Engineer: The target is the ribonuclease VapC from Pseudomonadota: MYLIDTNIIIYHLANMPQAVYFLDNHRNQLAISTITVAEVLSFPMNDETLATMHRFLEDNFTWLDVSRDIVLKTAEIRRQKKTKTPDALIAATALQHGLILVSRNEKDFKHLPLKLINPMGN

The starting nanobody, numbered sequentially along its chain, is: QVQLQESGGGLVQAGGSLRLSCVASGRTLEYEIVVWFRQAPGKERKFVAAILGDEGYYAESVKGRFTISRDNAKNTVHLQMNSLKPEDTAVYYCHSTVPLSRVSYWGKGTQVTVSS

Folding the sequences together gives this model.
């Protein structure tokens, strides 16, 4: 199962082929953190687009809540290397659930013992 | 009808700056994802930066040097390009779409040339 970072969602919404192809090829294997859901649904949108976005996230992803164990792991990650809290939460979620993290932002995660795929390359 | 028009390209020396603009007519960019792409001769088109709302997303190669921003009053998205390098030489394209829409709009591009 793959944990999808916010930047991959943005690339999919922008119709970037690599992100569209990756998500389409791994249907039913996609997870998303509820922090990422909050981030995506907070973008300025009219009511129709917001409802469509909400259904998209509900229909295509397994939602993973931020547990107490994930919070504690997040704190540990941030103590080891300066990392913004949302990024550390995503990494902690991937580690706690044994998931492959899918993100464009390789540099912020390469020091952690997690598997990472960047479908955008470079 | 619906048009995106890029401007602000040109020739600049390495280390210089340029500011690109993408203005829309026939539609409002406020709730759209606007993306800058670039294409060097003989290469595939590559992502540079995107903006949704006021949040910018950047390719690693431009992070810290480029800033994407939006001026909704002028229906315009900007790309501020600082510390330009010869490898930034390309035609830069503006692209817009409504989230989860299958409809995309493209500008005709503006040339950026960075001399060493």
């Amino acid at each position: 199962m793959y944990l999808i970072d916010t930047n991959i969602i943005i690339y999919h919404l922008a119709n970037m082929p690599q992100a569209v192809y990756f998500l389409d090829n791994h249907r039913n294997q996609l997870a998303i953190s509820t922090i990422t859901v909050a981030e995506v649904l907070s973008f300025p949108m009219n009511d129709e687009t917001l409802a469509t976005m909400h259904r998209f996230l509900e229909d295509n992803f397994t939602w993973l809540d931020v547990s107490r164990d994930i919070v504690l792991k997040t704190a540990e990650i941030r103590r080891q290397k300066k990392t913004k809290t949302p990024d550390a939460l995503i990494a902690a979620t991937a580690l706690q659930h044994g998931l492959i993290l899918v993100s464009r932002n390789e540099k912020d995660f390469k020091h952690l013992p997690l598997k990472l795929i960047n479908p955008m390359g470079n | 009808q619906v048009q995106l028009q890029e401007s602000g390209g040109g020739l600049v020396q390495a280390g210089g700056s340029l500011r690109l603009s993408c203005v829309a007519s026939g539609r409002t960019l406020e709730y759209e994802i606007v993306v800058w792409f670039r294409q060097a001769p003989g290469k595939e088109r590559k992502f540079v930066a995107a903006i949704l709302g006021d949040e910018g997303y950047y390719a690693e190669s431009v992070k810290g040097r480029f800033t994407i921003s939006r001026d909704n009053a002028k229906n315009t998205v900007h790309l501020q390009m600082n510390s330009l390098k010869p490898e930034d030489t390309a035609v830069y394209y503006c692209h817009s779409t409504v989230p989860l829409s299958r409809v995309s709009y493209w500008g005709k591009g503006t040339q950026v040339t960075v001399s060493s």

Analyst: All structures and binding effects here are computed, not measured, and may be mistaken.

Engineer: The first candidate is I33F+H95Y+T97D+R102N. The binder's Ile33 sits against target Leu13 and Ala14, and Thr97 against Ala14. His95 and Arg102 only graze target Ala14 and Asn15, respectively.

Analyst: It underperforms badly in silico, with no reliable binding pose. Extra bulk or charge near Ala14 may be responsible, but no mutation is isolated. The starting design remains the template.

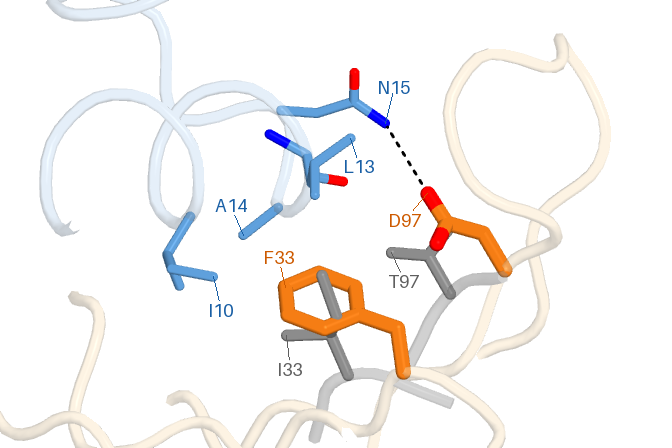
I33F and T97D near target Leu13, Ala14 and Asn15, with old side chains gray, new ones orange and target residues blue. Only one of the repeated predictions is pictured each time, with dashes for its possible hydrogen bonds; the text goes by what most predictions agree on, which may be fewer bonds.

Engineer: What about L52I+Y57S+A59L+L100A? In CDR2, Leu52 touches target Phe43, Tyr57 touches Ile10 and Ala59 brushes Arg104. In CDR3, Leu100 rests on target Leu13, Thr52, Met53 and Phe56.

Analyst: That is predicted to be damaging. Ile52 adds contact with target Ile10, but Ser57 and Ala100 hardly reach the target. Lost hydrophobic packing plausibly contributes.

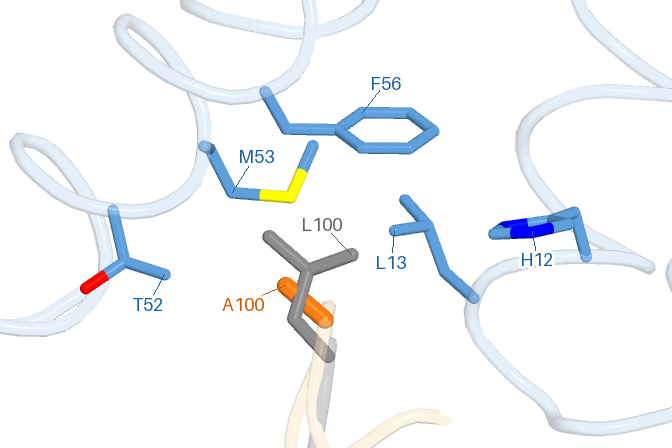
L100A beside target Leu13, Thr52, Met53 and Phe56.

Engineer: And L100W alone, replacing the leucine in that mostly hydrophobic patch?

Analyst: It is predicted to be severely damaging, and no dependable pose emerges. Tryptophan's double ring is probably too large for the space.

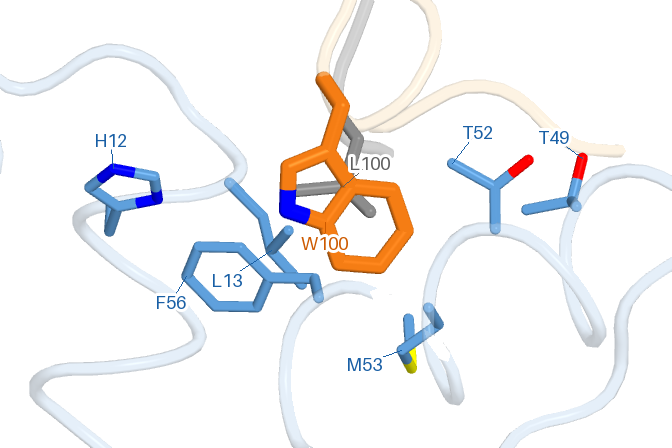
L100W among target Leu13, Thr49, Thr52, Met53 and Phe56.

Engineer: How does L100F fare, at the same leucine?

Analyst: It outperforms in silico and becomes the template. Phe100 keeps leucine's partners, and its single ring likely fills the patch better without crowding it. Elsewhere, binder Lys63 gains a salt bridge to target Asp108, and Phe47 and Tyr57 gain packing, while Phe37 leaves target Met16.

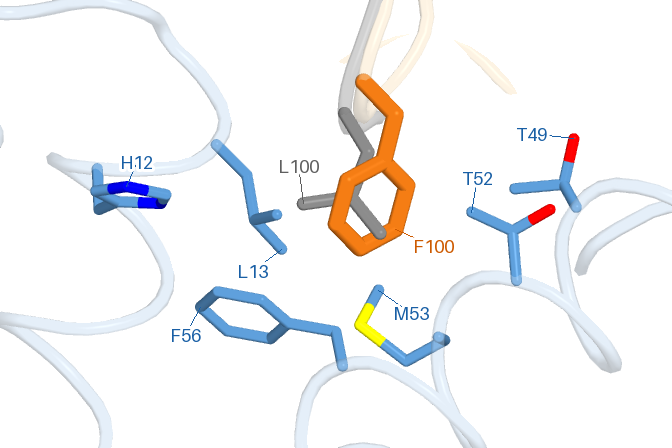
L100F with target Leu13, Thr52, Met53 and Phe56.

Engineer: Next is Y31R in CDR1, where the tyrosine lies along target Pro44, Met45 and Asn46.

Analyst: This candidate underperforms in silico. Arg31 retains only Met45, and the salt bridge from binder Glu60 to target Lys107 disappears. A flat ring seems to cover this loop better than a flexible, charged chain.

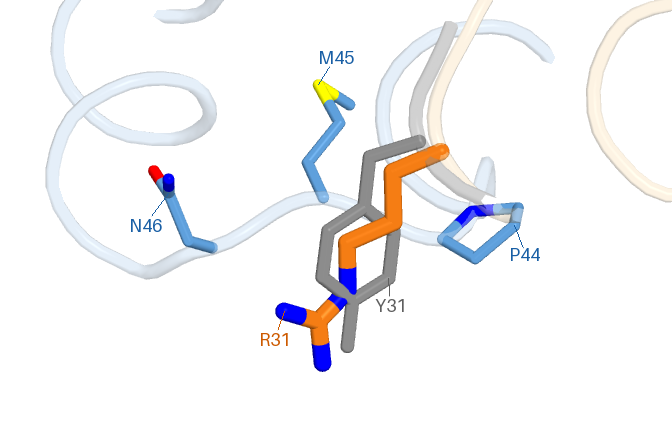
Y31R at target Pro44, Met45 and Asn46.

Engineer: Take E30A+Y31D+F100L+S101T. Glu30 skims target Pro44, Tyr31 covers that loop, Phe100 fills its patch, and Ser101 makes a backbone hydrogen bond to target Asn15.

Analyst: The set is predicted to be very damaging. Ala30 has no lasting contact, Asp31 scarcely meets the loop, and Thr101 loses the hydrogen bond. Leu100 keeps its partners but undoes the earlier gain, so several losses may add up.

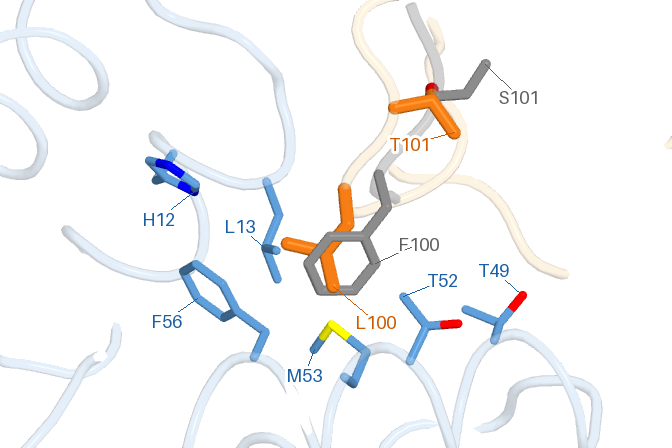
F100L and S101T near target Leu13, Thr52, Met53 and Phe56.

Engineer: What of E32S+L52I+F100G+S101T? Glu32 has no stable contact, Leu52 now touches target Ile10 and Phe43, and Phe100 and Ser101 sit as before.

Analyst: It underperforms heavily in silico, leaving no trustworthy pose. Glycine removes the anchoring side chain at 100, a likely cause, though the other mutations may share the blame.

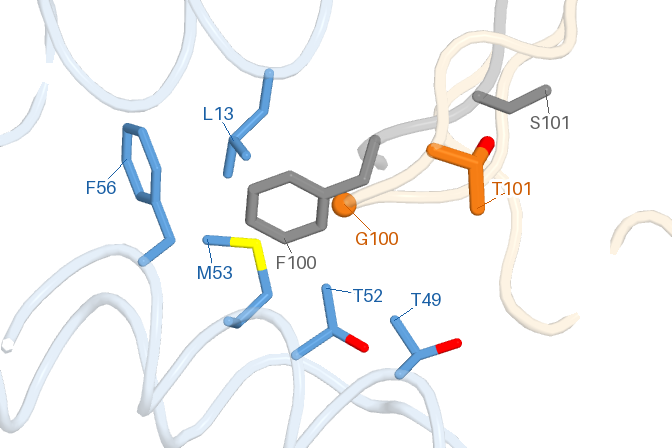
F100G and S101T near target Leu13, Thr52, Met53 and Phe56.

Engineer: Then L52F by itself, at the leucine touching target Ile10 and Phe43?

Analyst: This is predicted to be strongly advantageous, and the template takes it on. Phe52 keeps both partners and reaches target Met45, while binder Pro99 picks up Met53. The larger ring probably suits a surface of aromatic and methionine side chains.

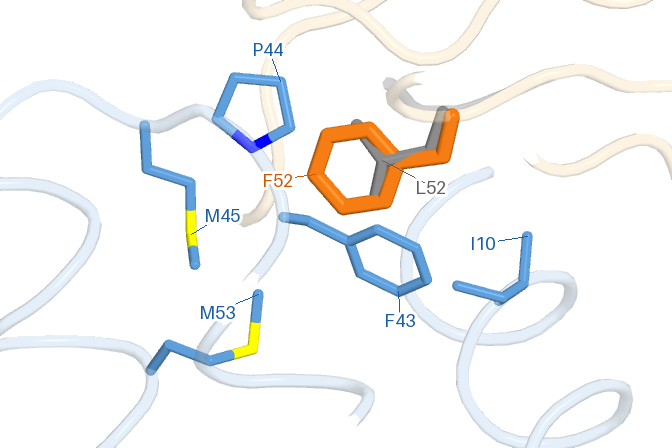
L52F beside target Ile10, Phe43, Met45 and Met53.

Engineer: Consider Y57P+A59L+T97N+V98R. Tyr57 lies on target Asn7, Ile10 and Tyr11. Only light contacts join Ala59 to target Arg104, Thr97 to Leu13, Ala14 and Asn15, and Val98 to Thr49.

Analyst: The candidate outperforms in silico, so all these mutations enter the template. Asn97 hydrogen-bonds to the backbone of target Leu13, which binder Phe52 now also touches. Pro57 keeps tyrosine's partners, Leu59 remains peripheral, and Arg98 makes no consistent contact. The new bond may explain the gain, but it is not isolated here.

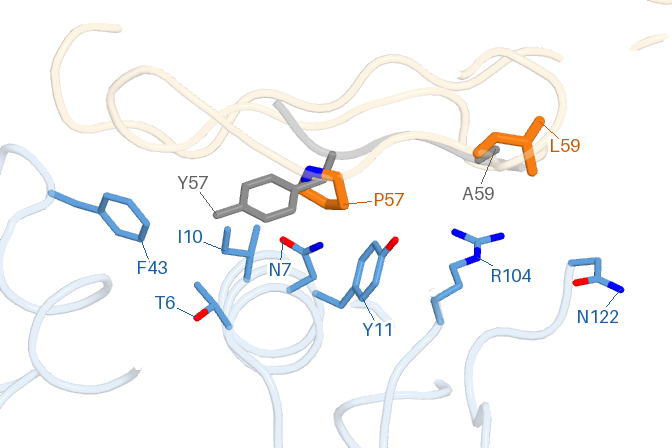
Y57P and A59L near target Asn7, Ile10, Tyr11 and Arg104.

Engineer: What does R102Q do? The arginine just brushes target Asn15.

Analyst: It is predicted to be tolerated, with no real change, so the template keeps arginine. Gln102 is equally marginal, suggesting the charge matters little. Binder Lys63 gains a hydrogen bond to target Asn105, without evident benefit.

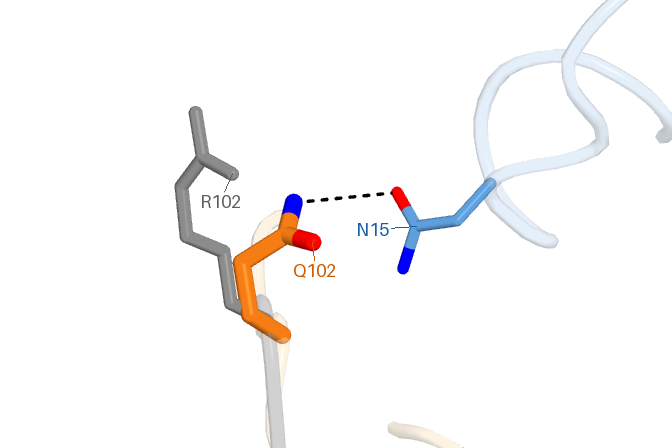
R102Q next to target Asn15.

Engineer: And N97Y, replacing the asparagine bonded to target Leu13's backbone?

Analyst: In silico, it underperforms. Tyr97 leans on target Ala14 without that bond, and binder Ser101 and Pro99 lose their holds on Asn15 and Thr49. The ring may push CDR3 out of place.

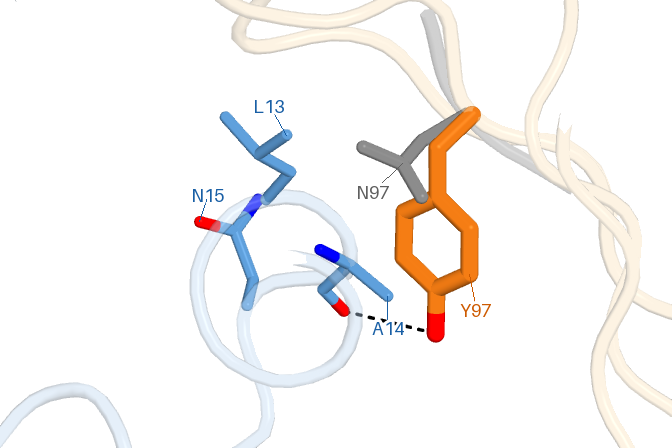
N97Y by target Leu13, Ala14 and Asn15.

Engineer: How about N97Q, at that same hydrogen-bonding asparagine?

Analyst: The prediction is that it is damaging. Gln97 bonds to target Asn15 instead of Leu13, and binder Ser101 loses its own bond to Asn15. The amide is retained, so the extra length is the likely problem.

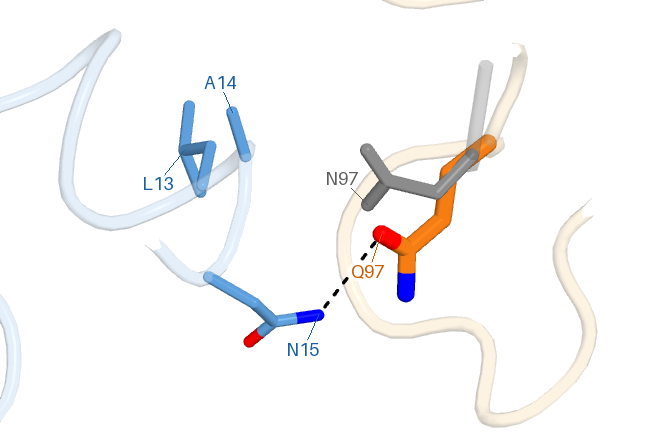
N97Q by target Leu13, Ala14 and Asn15.

Engineer: Now S101N, where serine's backbone hydrogen bond goes to target Asn15.

Analyst: The candidate runs level with the template in silico and is not adopted. Asn101 preserves the bond, as a backbone interaction might allow. Threonine lost it earlier, though alongside other mutations.

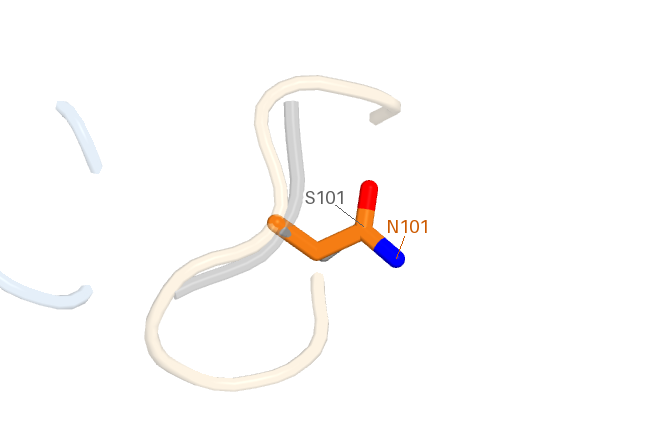
S101N, with no target residue close enough to be drawn.

Engineer: What about F52L+P57Y+N97V+P99L? Phe52 contacts target Leu13, Phe43, Met45 and Met53, and Pro57 contacts Asn7, Ile10 and Tyr11. Asn97 bonds to target Leu13, and Pro99 touches Thr49.

Analyst: Together they underperform in silico. Leu99 gains packing and Tyr57 keeps proline's partners, but Leu52 touches only target Ile10 and Phe43. The hydrogen bonds from binder positions 97 and 101 both vanish. Those losses plausibly outweigh the added packing.

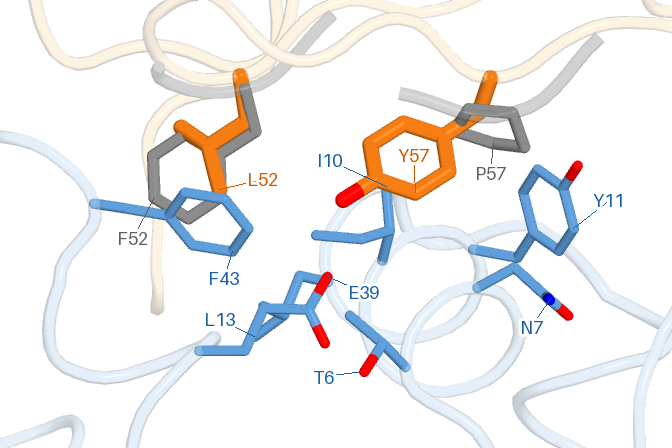
P57Y and F52L near target Asn7, Ile10, Tyr11, Leu13 and Phe43.

Engineer: Another candidate is Y31W+F52L+N97S+R102Y. Tyr31 rests on target Pro44 and Met45, Phe52 and Asn97 sit as just described, and Arg102 grazes target Asn15.

Analyst: It is predicted to be highly damaging. Trp31 adds target Asn46, but Leu52 holds only Phe43, Ser97 loses the bond to Leu13, and Tyr102 has no persistent contact. Positions 52 and 97 are again suspects, so tryptophan cannot be judged separately.

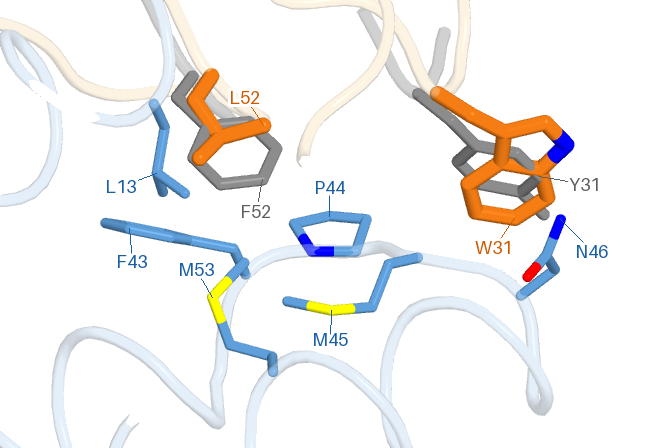
F52L and Y31W near target Phe43, Pro44, Met45 and Asn46.

Engineer: And I33Y alone, at the CDR1 isoleucine against target Leu13 and Ala14?

Analyst: It underperforms drastically in silico, with no credible pose. The earlier candidate containing Phe33 also lacked one, suggesting there is no room here for an aromatic ring.

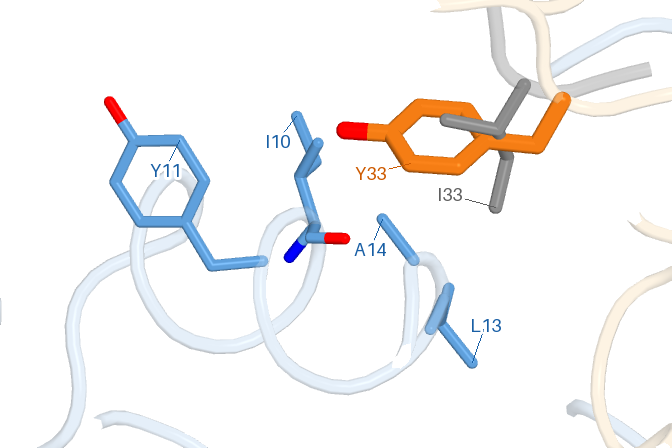
I33Y facing target Ile10, Tyr11, Leu13 and Ala14.

Engineer: How does P57W do? The proline lies against target Asn7, Ile10 and Tyr11.

Analyst: It is predicted to be tolerated, about matching the template, which keeps proline. Trp57 trades target Tyr11 for Phe43, and binder Phe47 regains Arg104, while Phe52 loses Leu13 and Met45. The gains and losses may cancel.

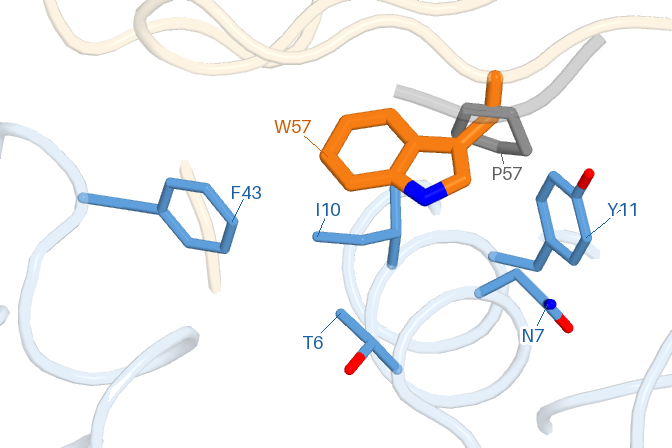
P57W near target Asn7, Ile10, Tyr11 and Phe43.

Engineer: Which design is best overall?

Analyst: The one carrying L52F+Y57P+A59L+T97N+V98R+L100F, which far outperforms the start in silico and has a confidently predicted interface: QVQLQESGGGLVQAGGSLRLSCVASGRTLEYEIVVWFRQAPGKERKFVAAIFGDEGPYLESVKGRFTISRDNAKNTVHLQMNSLKPEDTAVYYCHSNRPFSRVSYWGKGTQVTVSS

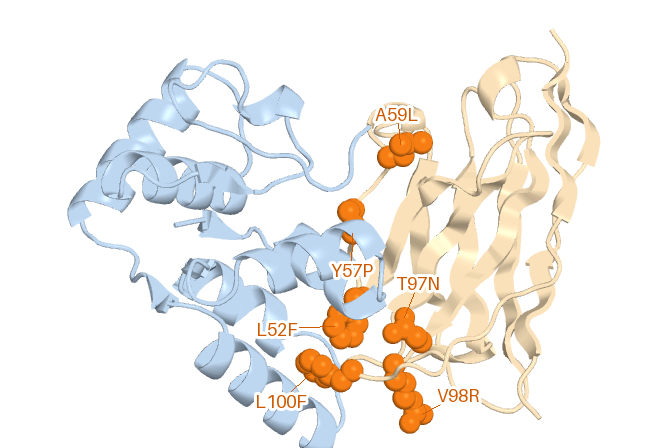
The final complex, with the target pale blue, the binder pale orange and side chains that differ from the start as orange spheres.

Engineer: What does this target want from a binder?

Analyst: The predictions favor phenylalanine at two binder positions: 100, against target Leu13, Thr52, Met53 and Phe56, and 52, against Leu13, Phe43, Met45 and Met53. They also favor a compact hydrophobic residue like isoleucine at 33, tyrosine over arginine at 31, and a short amide at 97 that reaches target Leu13's backbone.

Supporting contacts in the model run from binder Phe47 to target Tyr11 and Met16, Glu60 to Lys107, Pro99 to Thr49, and Ser101 to Asn15. There is latitude at binder positions 57, 101 and 102, which accept tryptophan, asparagine and glutamine, respectively. The predictions argue against aromatic rings at 33, longer or bulkier residues at 97, tryptophan at 100, and shrinking either phenylalanine.